Student: The target is glutaredoxin arsenate reductase: MQPKTRVLFLCTGNSCRSQMAEGFARALRPHDIEAFSAGVVRHGLNPLAVRTMAEAGVDISGQASKTVEELPMQEFDVIVTLCGHANENCPYFPGKARRVHAGFDDPPALARDARTEEEALGHYRRVRDEIKAFVLGFPGASAGGGGTD

The starting binder is: SDEEVERIVEKTLKLGGPPDFYEVFGEEWGFFEEMNEEEVRKRIREVERLYEKASERLKRSKDEKERRRLEFFKLFLRAARKMLKKKLERLERQ

Co-folded model of the target and the binder:
């Protein structure tokens, strides 16, 4: 068995985007990715992120919102920032990890301008699906495609 | 309290669109995974009171923007309640 790539997903509050990414990585890439998530602050697990992830068949209701300082380890192979702005708002995380910026829109922020309930949920669902695609295409320990293709 | 509940509803109406749960429930929501059974039950009661207040306000509201904000708020509250109830079930099994 190949060693898993240890990946940290970061966003500001660790409430929506990074929780979705952790959820998809755990559900879809359990054999080659060991996924974690954190933020600058704890905003708490977003209930609509939980709902929309459940619609996609992934239960994240047991995941935790946490800061970088609360992580159980300090070394990662890859750090992915999901913030809409570059790495500027992400905490410094020392070490030799590869850094990847894959900015996604913030569903709670977009939903503030929604005119209907379906439009609000649509923002969560769209970003969820974009993050799912990103996780599925993410290079793992077998970089360049694994034997599961 | 009833006064805190009314303040939250008023704040939600001043925000555009659905509220940030941090703004509604404060820093305590950031510690959701650490809540014990008593804290979860307290939060469920708070969510249910907010839902009733929002529903009552919606019945008399004539402003389309206010009505939409209240509907979004109720959406968030339903999702939060489901999350809290699921956590309560997990705690009761422990």
């Amino acid at each position: 068995m190949q060693p898993k790539t240890r990946v940290l997903f970061l966003c500001t509050g660790n409430s929506c985007r990074s929780q979705m990414a952790e959820g998809f990585a755990r559900a879809l890439r359990p054999h080659d990715i060991e996924a974690f998530s954190a933020g600058v602050v704890r905003h708490g697990l977003n209930p609509l992120a939980v709902r929309t992830m459940a619609e996609a068949g992934v239960d994240i209701s047991g995941q935790a919102s946490k800061t970088v300082e609360e992580l159980p380890m300090q070394e990662f192979d890859v750090i992915v920032t999901l913030c809409g702005h570059a790495n500027e708002n992400c905490p410094y995380f020392p070490g030799k990890a590869r850094r990847v910026h894959a900015g996604f829109d913030d569903p709670p922020a977009l939903a503030r301008d929604a005119r209907t309930e379906e439009e609000a949920l649509g923002h969560y669902r769209r970003v969820r699906d974009e993050i799912k695609a990103f996780v599925l295409g993410f290079p793992g320990a077998s970089a360049g495609g694994g034997g599961t293709d | 309290s009833d006064e805190e509940v009314e303040r939250i509803v008023e704040k939600t109406l001043k925000l555009g669109g659905p509220p940030d749960f941090y703004e509604v429930f404060g820093e305590e929501w950031g510690f959701f995974e650490e809540m014990n059974e008593e804290e979860v039950r307290k939060r469920i009661r708070e969510v249910e009171r907010l839902y009733e207040k929002a529903s009552e306000r919606l019945k008399r509201s004539k402003d389309e923007k206010e009505r939409r904000r209240l509907e979004f708020f109720k959406l968030f509250l339903r999702a939060a309640r489901k999350m809290l109830k699921k956590k309560l079930e997990r705690l009761e099994r422990q």

Tutor: All structures and changes in binding discussed here are computed predictions, not laboratory measurements.

Student: What happens when the binder has asparagine in place of Tyr22, serine in place of Phe76 and glutamine in place of Arg90?

Tutor: That variant is predicted to bind far worse than the starting design, our reference. Tyr22 rests against the target's His43, Phe76 against its Leu48, and Arg90 hydrogen-bonds to its Ser61. The replacements are all smaller and may leave gaps, but the model cannot place the variant reliably, and no single substitution can be blamed.

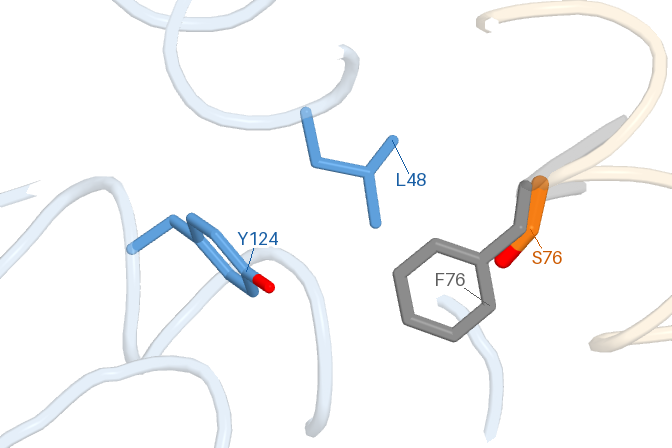
Serine in place of Phe76, overlaid on the reference pose near Leu48 and Tyr124, with the old side chain gray, the new one orange and target residues blue. Each close-up shows one of several predicted models, with close polar atoms joined by dashes; the discussion ignores those that don't recur across predictions.

Student: What about proline in place of Phe21, lysine in place of Tyr22 and glycine in place of Phe31?

Tutor: The calculation strongly disfavors them. In the reference, Phe21 grazes the target's Pro47, while Tyr22 and Phe31 lie against its His43 and Arg42. Removing these rings together may strip away too much contact surface, though the variant's position is uncertain.

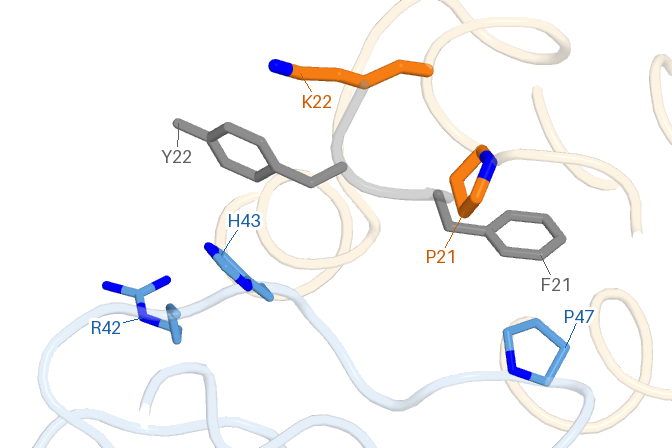
Proline in place of Phe21 and lysine in place of Tyr22, with target residues Arg42, His43 and Pro47.

Student: And lysine in place of Leu75, alone?

Tutor: It is expected to hurt badly. Leu75, on the binder's fifth helix, nestles against the target's Leu48, Glu117 and Leu121. No dependable pose emerges with lysine, but a charge presumably sits poorly beside those leucines, even with a glutamate nearby.

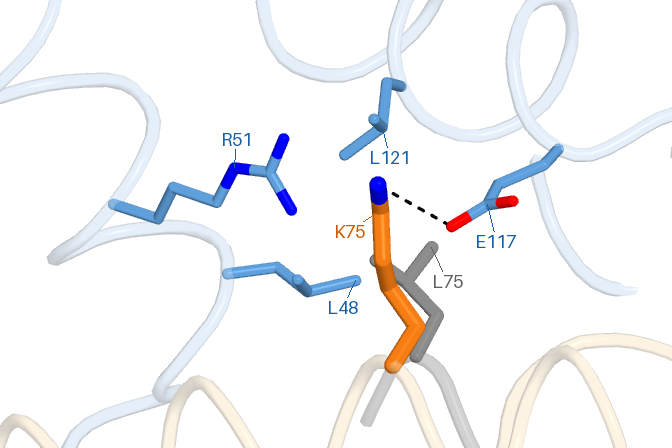
Lysine in place of Leu75, with target residues Leu48, Arg51, Glu117 and Leu121.

Student: How about arginine in place of Pro19, tryptophan in place of Glu34 and glutamate in place of Met83?

Tutor: By the model, this variant is much less likely to bind. Pro19 has no steady partner, but Glu34 forms a salt bridge with the target's Arg42, and Met83 covers its Leu45, Pro47 and Val50. Losing the bridge or putting a charge on that oily patch could each be costly; the pose is too uncertain to say.

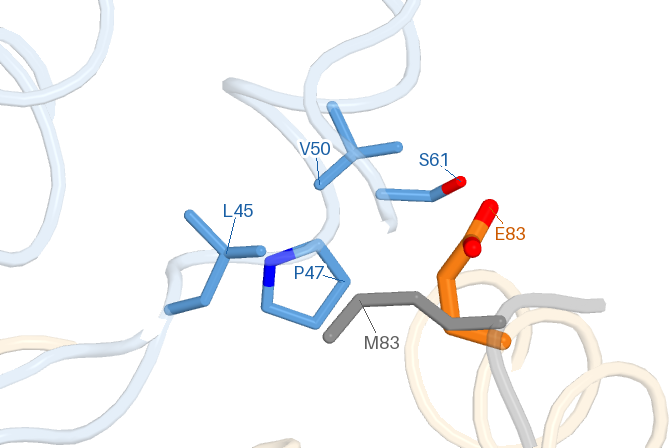
Glutamate in place of Met83, with target residues Leu45, Pro47, Val50 and Ser61.

Student: Suppose we put glutamine in place of Glu23, leucine in place of Arg68 and valine in place of Phe76.

Tutor: That is predicted to impair binding severely, with no clear docking position. Glutamine lacks the charge that pairs Glu23 with the target's Arg112. Leucine and valine are shorter than the side chains that reach its Arg115 and Leu48, so they may fall short.

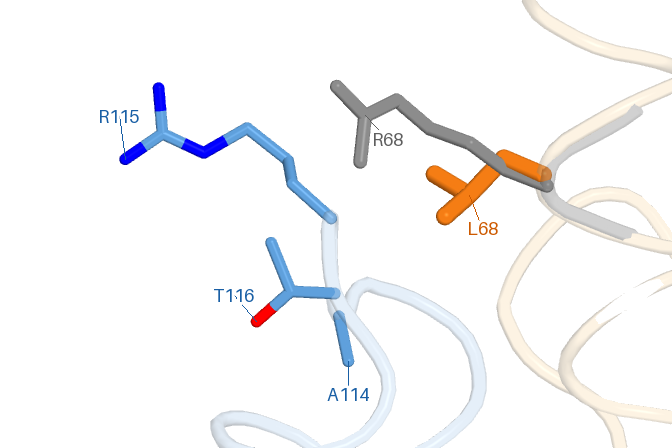
Leucine in place of Arg68, overlaid on the reference pose beside target residues Ala114, Arg115 and Thr116.

Student: What of serine in place of Asp20, tyrosine in place of Glu33 and alanine in place of Met83?

Tutor: The variant is heavily disfavored by the calculation, and its placement is unresolved. Asp20 only brushes the target's His43, whereas Glu33 pairs with its Arg42 and touches Ala64. Tyrosine cannot keep that salt bridge, and alanine would probably leave much of the patch under Met83 uncovered.

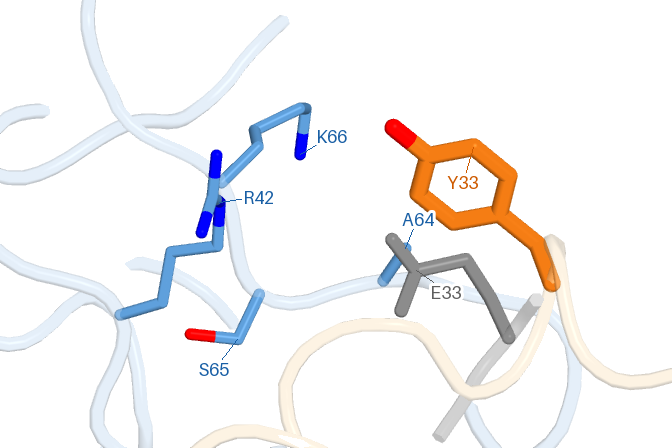
Tyrosine in place of Glu33, with target residues Arg42, Ala64, Ser65 and Lys66.

Student: And isoleucine in place of Phe21, phenylalanine in place of Glu23 and glycine in place of Ala79?

Tutor: Predicted binding is far worse, again without a trustworthy pose. Phe21 has little contact to lose, but Glu23 gives up its charge pairing with the target's Arg112, and Ala79 the methyl group that meets its Pro47. Glycine may also loosen the binder's helix.

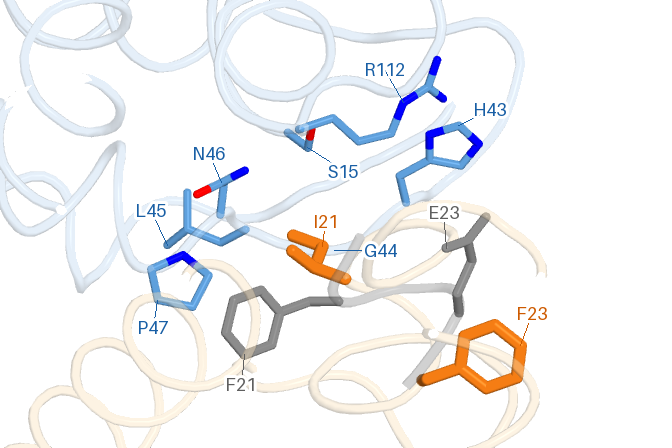
Isoleucine in place of Phe21 and phenylalanine in place of Glu23, with target residues including His43, Pro47 and Arg112.

Student: How does histidine in place of Leu75 fare?

Tutor: It makes the binder much less likely to bind, by the model. The new contacts are unknown, but a flat, polar ring seems a poor stand-in for leucine against the target's Leu48 and Leu121.

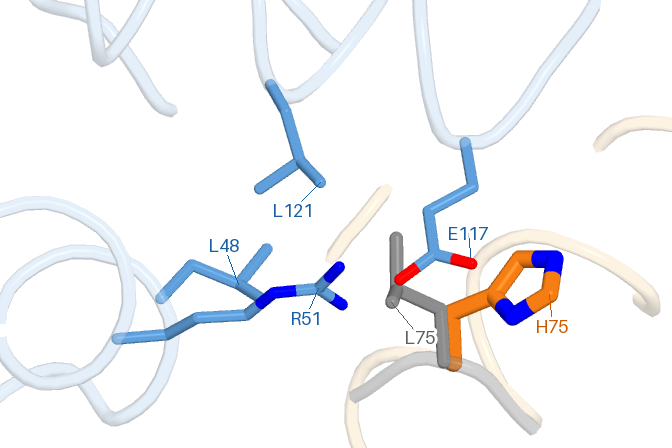
Histidine in place of Leu75, with target residues Leu48, Arg51, Glu117 and Leu121.

Student: And glutamate in place of Leu75?

Tutor: That is predicted to bind worse, though by less than lysine or histidine. Glu75 forms a salt bridge with the target's Arg51, but sits near the like charge of its Glu117 and lets go of Leu48 and Leu121. The binder's Phe72 shifts from the target's Ala114 and Arg115 toward Leu48, Ala111 and Ala120. The bridge apparently cannot repay the lost hydrophobic contact.

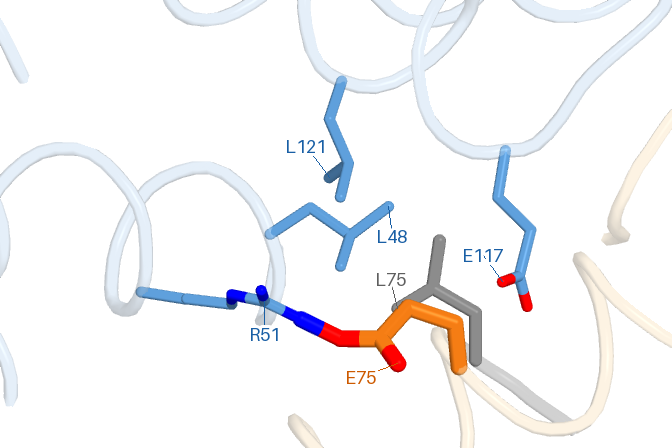
Glutamate in place of Leu75, with target residues Leu48, Arg51, Glu117 and Leu121.

Student: What about arginine in place of Gly30, aspartate in place of Glu34 and aspartate in place of Arg90?

Tutor: Together they are expected to hurt a great deal. Gly30 skims the target's loop from Arg42 to Gly44, where arginine would add bulk and positive charge. Asp34 has less reach toward that Arg42, and Asp90 may miss the hydrogen bonds to the target's Ser61. Without a settled pose, these remain possibilities.

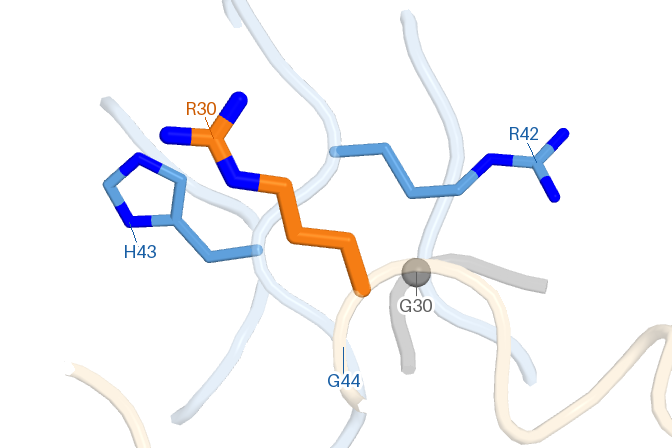
Arginine in place of Gly30, with target residues Arg42, His43 and Gly44.

Student: And tyrosine in place of Gly17, aspartate in place of Arg68 and arginine in place of Leu75?

Tutor: The calculation disfavors this variant and cannot position it with confidence. Gly17 lightly touches the target's Ala111 and Arg112, and Arg68 leans on its Arg115. Arg75 fits the pattern of polar residues doing poorly at that position, although the other substitutions could contribute.

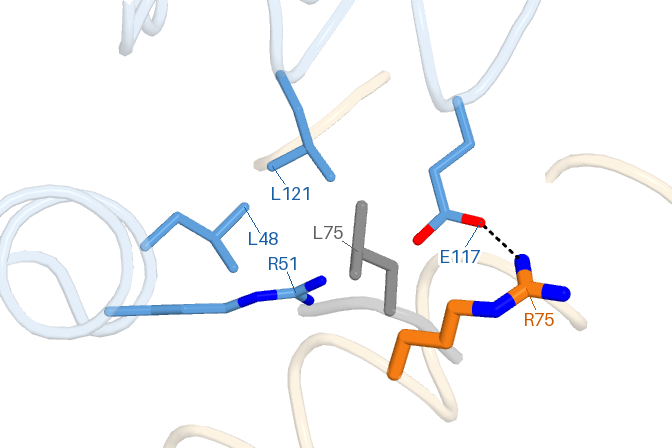
Arginine in place of Leu75, with target residues Leu48, Arg51, Glu117 and Leu121.

Student: What does asparagine in place of Gly16 do?

Tutor: It is predicted to impair binding. Gly16 lies in a binder loop, just within reach of the target's Arg112, and the variant has no reliable pose. So light a contact explains little; perhaps the loop needs glycine's flexibility or small size.

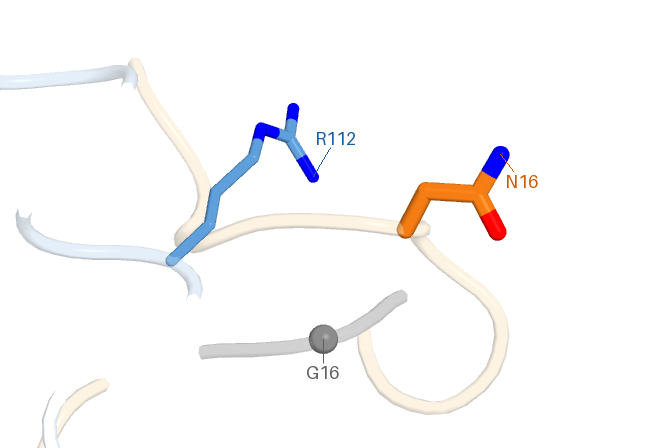
Asparagine in place of Gly16, overlaid on the reference pose near the target's Arg112.

Student: How about glutamate in place of Lys82?

Tutor: This variant is predicted to bind better and becomes the reference. Neither side chain at this fifth-helix position touches the target steadily. The one new feature is that the binder's Arg68 comes near the like charge of the target's Arg115, so the contacts do not explain the gain.

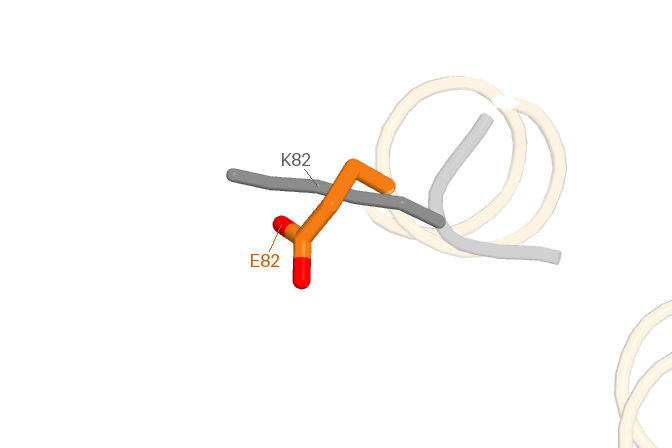
Glutamate in place of Lys82, with no target residue close enough to be drawn.

Student: Keeping Glu82, what about leucine in place of Pro18, tryptophan in place of Met83 and threonine in place of Arg90?

Tutor: The model makes this variant far less likely to bind. Leu18 keeps the target's Leu48 and Ala111 but loses Ala120. Trp83 keeps the target's Leu45 and Val50 and hydrogen-bonds to the Ser61 backbone, yet leaves Pro47. Thr90 drops the salt bridge to the target's Asp59 and hydrogen bond to Ser61 that Arg90 makes in this reference, and the binder's Glu33 parts from the target's Arg42. The losses seem to outweigh the new bond.

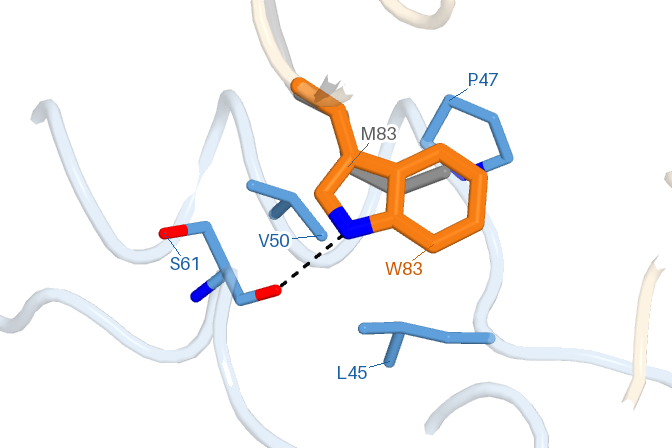
Tryptophan in place of Met83, with target residues Leu45, Pro47, Val50 and Ser61.

Student: And lysine in place of Asp20, proline in place of Phe21 and tyrosine in place of Phe76?

Tutor: These are strongly favored by the calculation, and all carry forward into a new reference. Where Asp20 grazes the target's Asn46, Lys20 reaches its Pro108, despite the nearby positive Arg112. Phe21 lies on the target's Gly44 and Pro47 in the outgoing reference, while Pro21 meets Asn46. Tyr76 keeps phenylalanine's contact with that Pro47.

The binder's Trp29 also settles against the target's Gly44 and Pro47 and hydrogen-bonds to the Leu45 backbone, perhaps using room vacated by Phe21. The binder's Pro18 loses the target's Ala111, and Glu33 its bridge to Arg42. No substitution earns the credit alone, and Pro21 also appears in an earlier, disfavored variant, so context seems to matter.

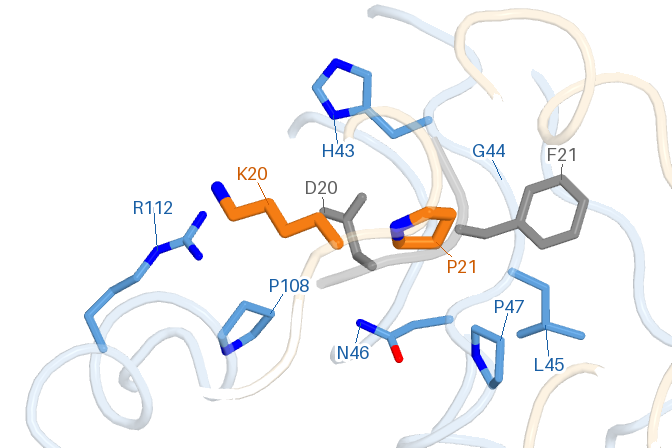
Proline in place of Phe21 and lysine in place of Asp20, with target residues including Asn46, Pro47, Pro108 and Arg112.

Student: From there, what about isoleucine in place of Pro21?

Tutor: Binding is predicted to be much worse. Ile21 trades the target's Asn46 for His43, Gly44 and Pro47. The binder's Pro18 moves from the target's Leu48 and Ala120 to Arg112, and Lys20 loses the target's Pro108, although Tyr76 gains its Leu48. This suggests that, in this background, rigid proline in the binder's second helix holds the preceding loop in position.

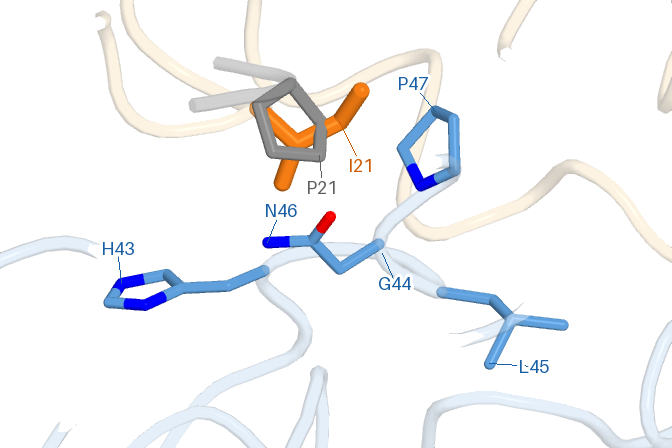
Isoleucine in place of Pro21, with the target's His43 through Pro47.

Student: And histidine in place of Tyr22, aspartate in place of Phe31 and threonine in place of Arg78?

Tutor: The variant is predicted to bind about as well, so the reference stays. His22 keeps the contact with the target's His43. Asp31 forms a salt bridge with the target's Arg42, where Phe31 simply rests, but the binder's Gly30 and Glu34 lose their bonds to it. Thr78 gives up a bridge to the target's Glu117 while removing a like charge near its Arg51, which now pairs with the binder's Glu82. Among other shifts, the binder's Trp29 leaves the target's Pro47. Gains and losses plausibly cancel.

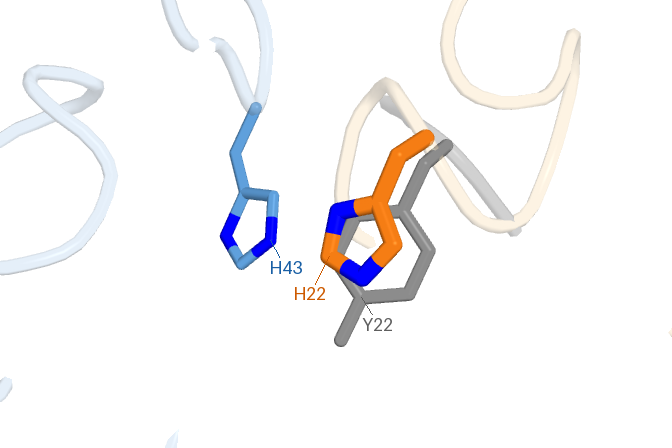
Histidine in place of Tyr22, with the target's His43.

Student: Which design comes out best overall?

Tutor: The one with Lys20, Pro21, Tyr76 and Glu82, which is predicted to bind far better than the start and has a confidently modelled interface: SDEEVERIVEKTLKLGGPPKPYEVFGEEWGFFEEMNEEEVRKRIREVERLYEKASERLKRSKDEKERRRLEFFKLYLRAAREMLKKKLERLERQ

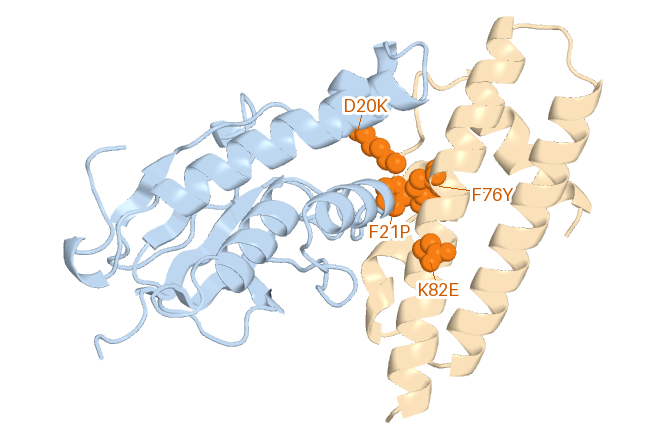
The final complex, with the target pale blue, the binder pale orange and side chains that differ from the start as orange spheres.

Student: So what does this target want from a binder?

Tutor: The predictions favor nonpolar cover for its Leu45, Pro47, Leu48, Val50 and Leu121, supplied by the binder's Pro18, Trp29, Leu75, Tyr76, Ala79, Ala80 and Met83, with Phe72 along the target's Ala114 to Glu117. Single substitutions support Leu75, Gly16, Glu82 and, in the final background, Pro21; the other preferences rest on contacts and combined changes.

Around that core, the best design sets Glu23 against the target's Arg112, Glu34 against Arg42, Lys86 against Asp59 and Arg90 against Ser61. Positions 22, 31 and 78 appear more tolerant, at least when changed together. The predictions argue against polar or charged side chains at 75, asparagine at 16 and isoleucine at 21, and more tentatively against shrinking 76 or replacing Met83 or Arg90.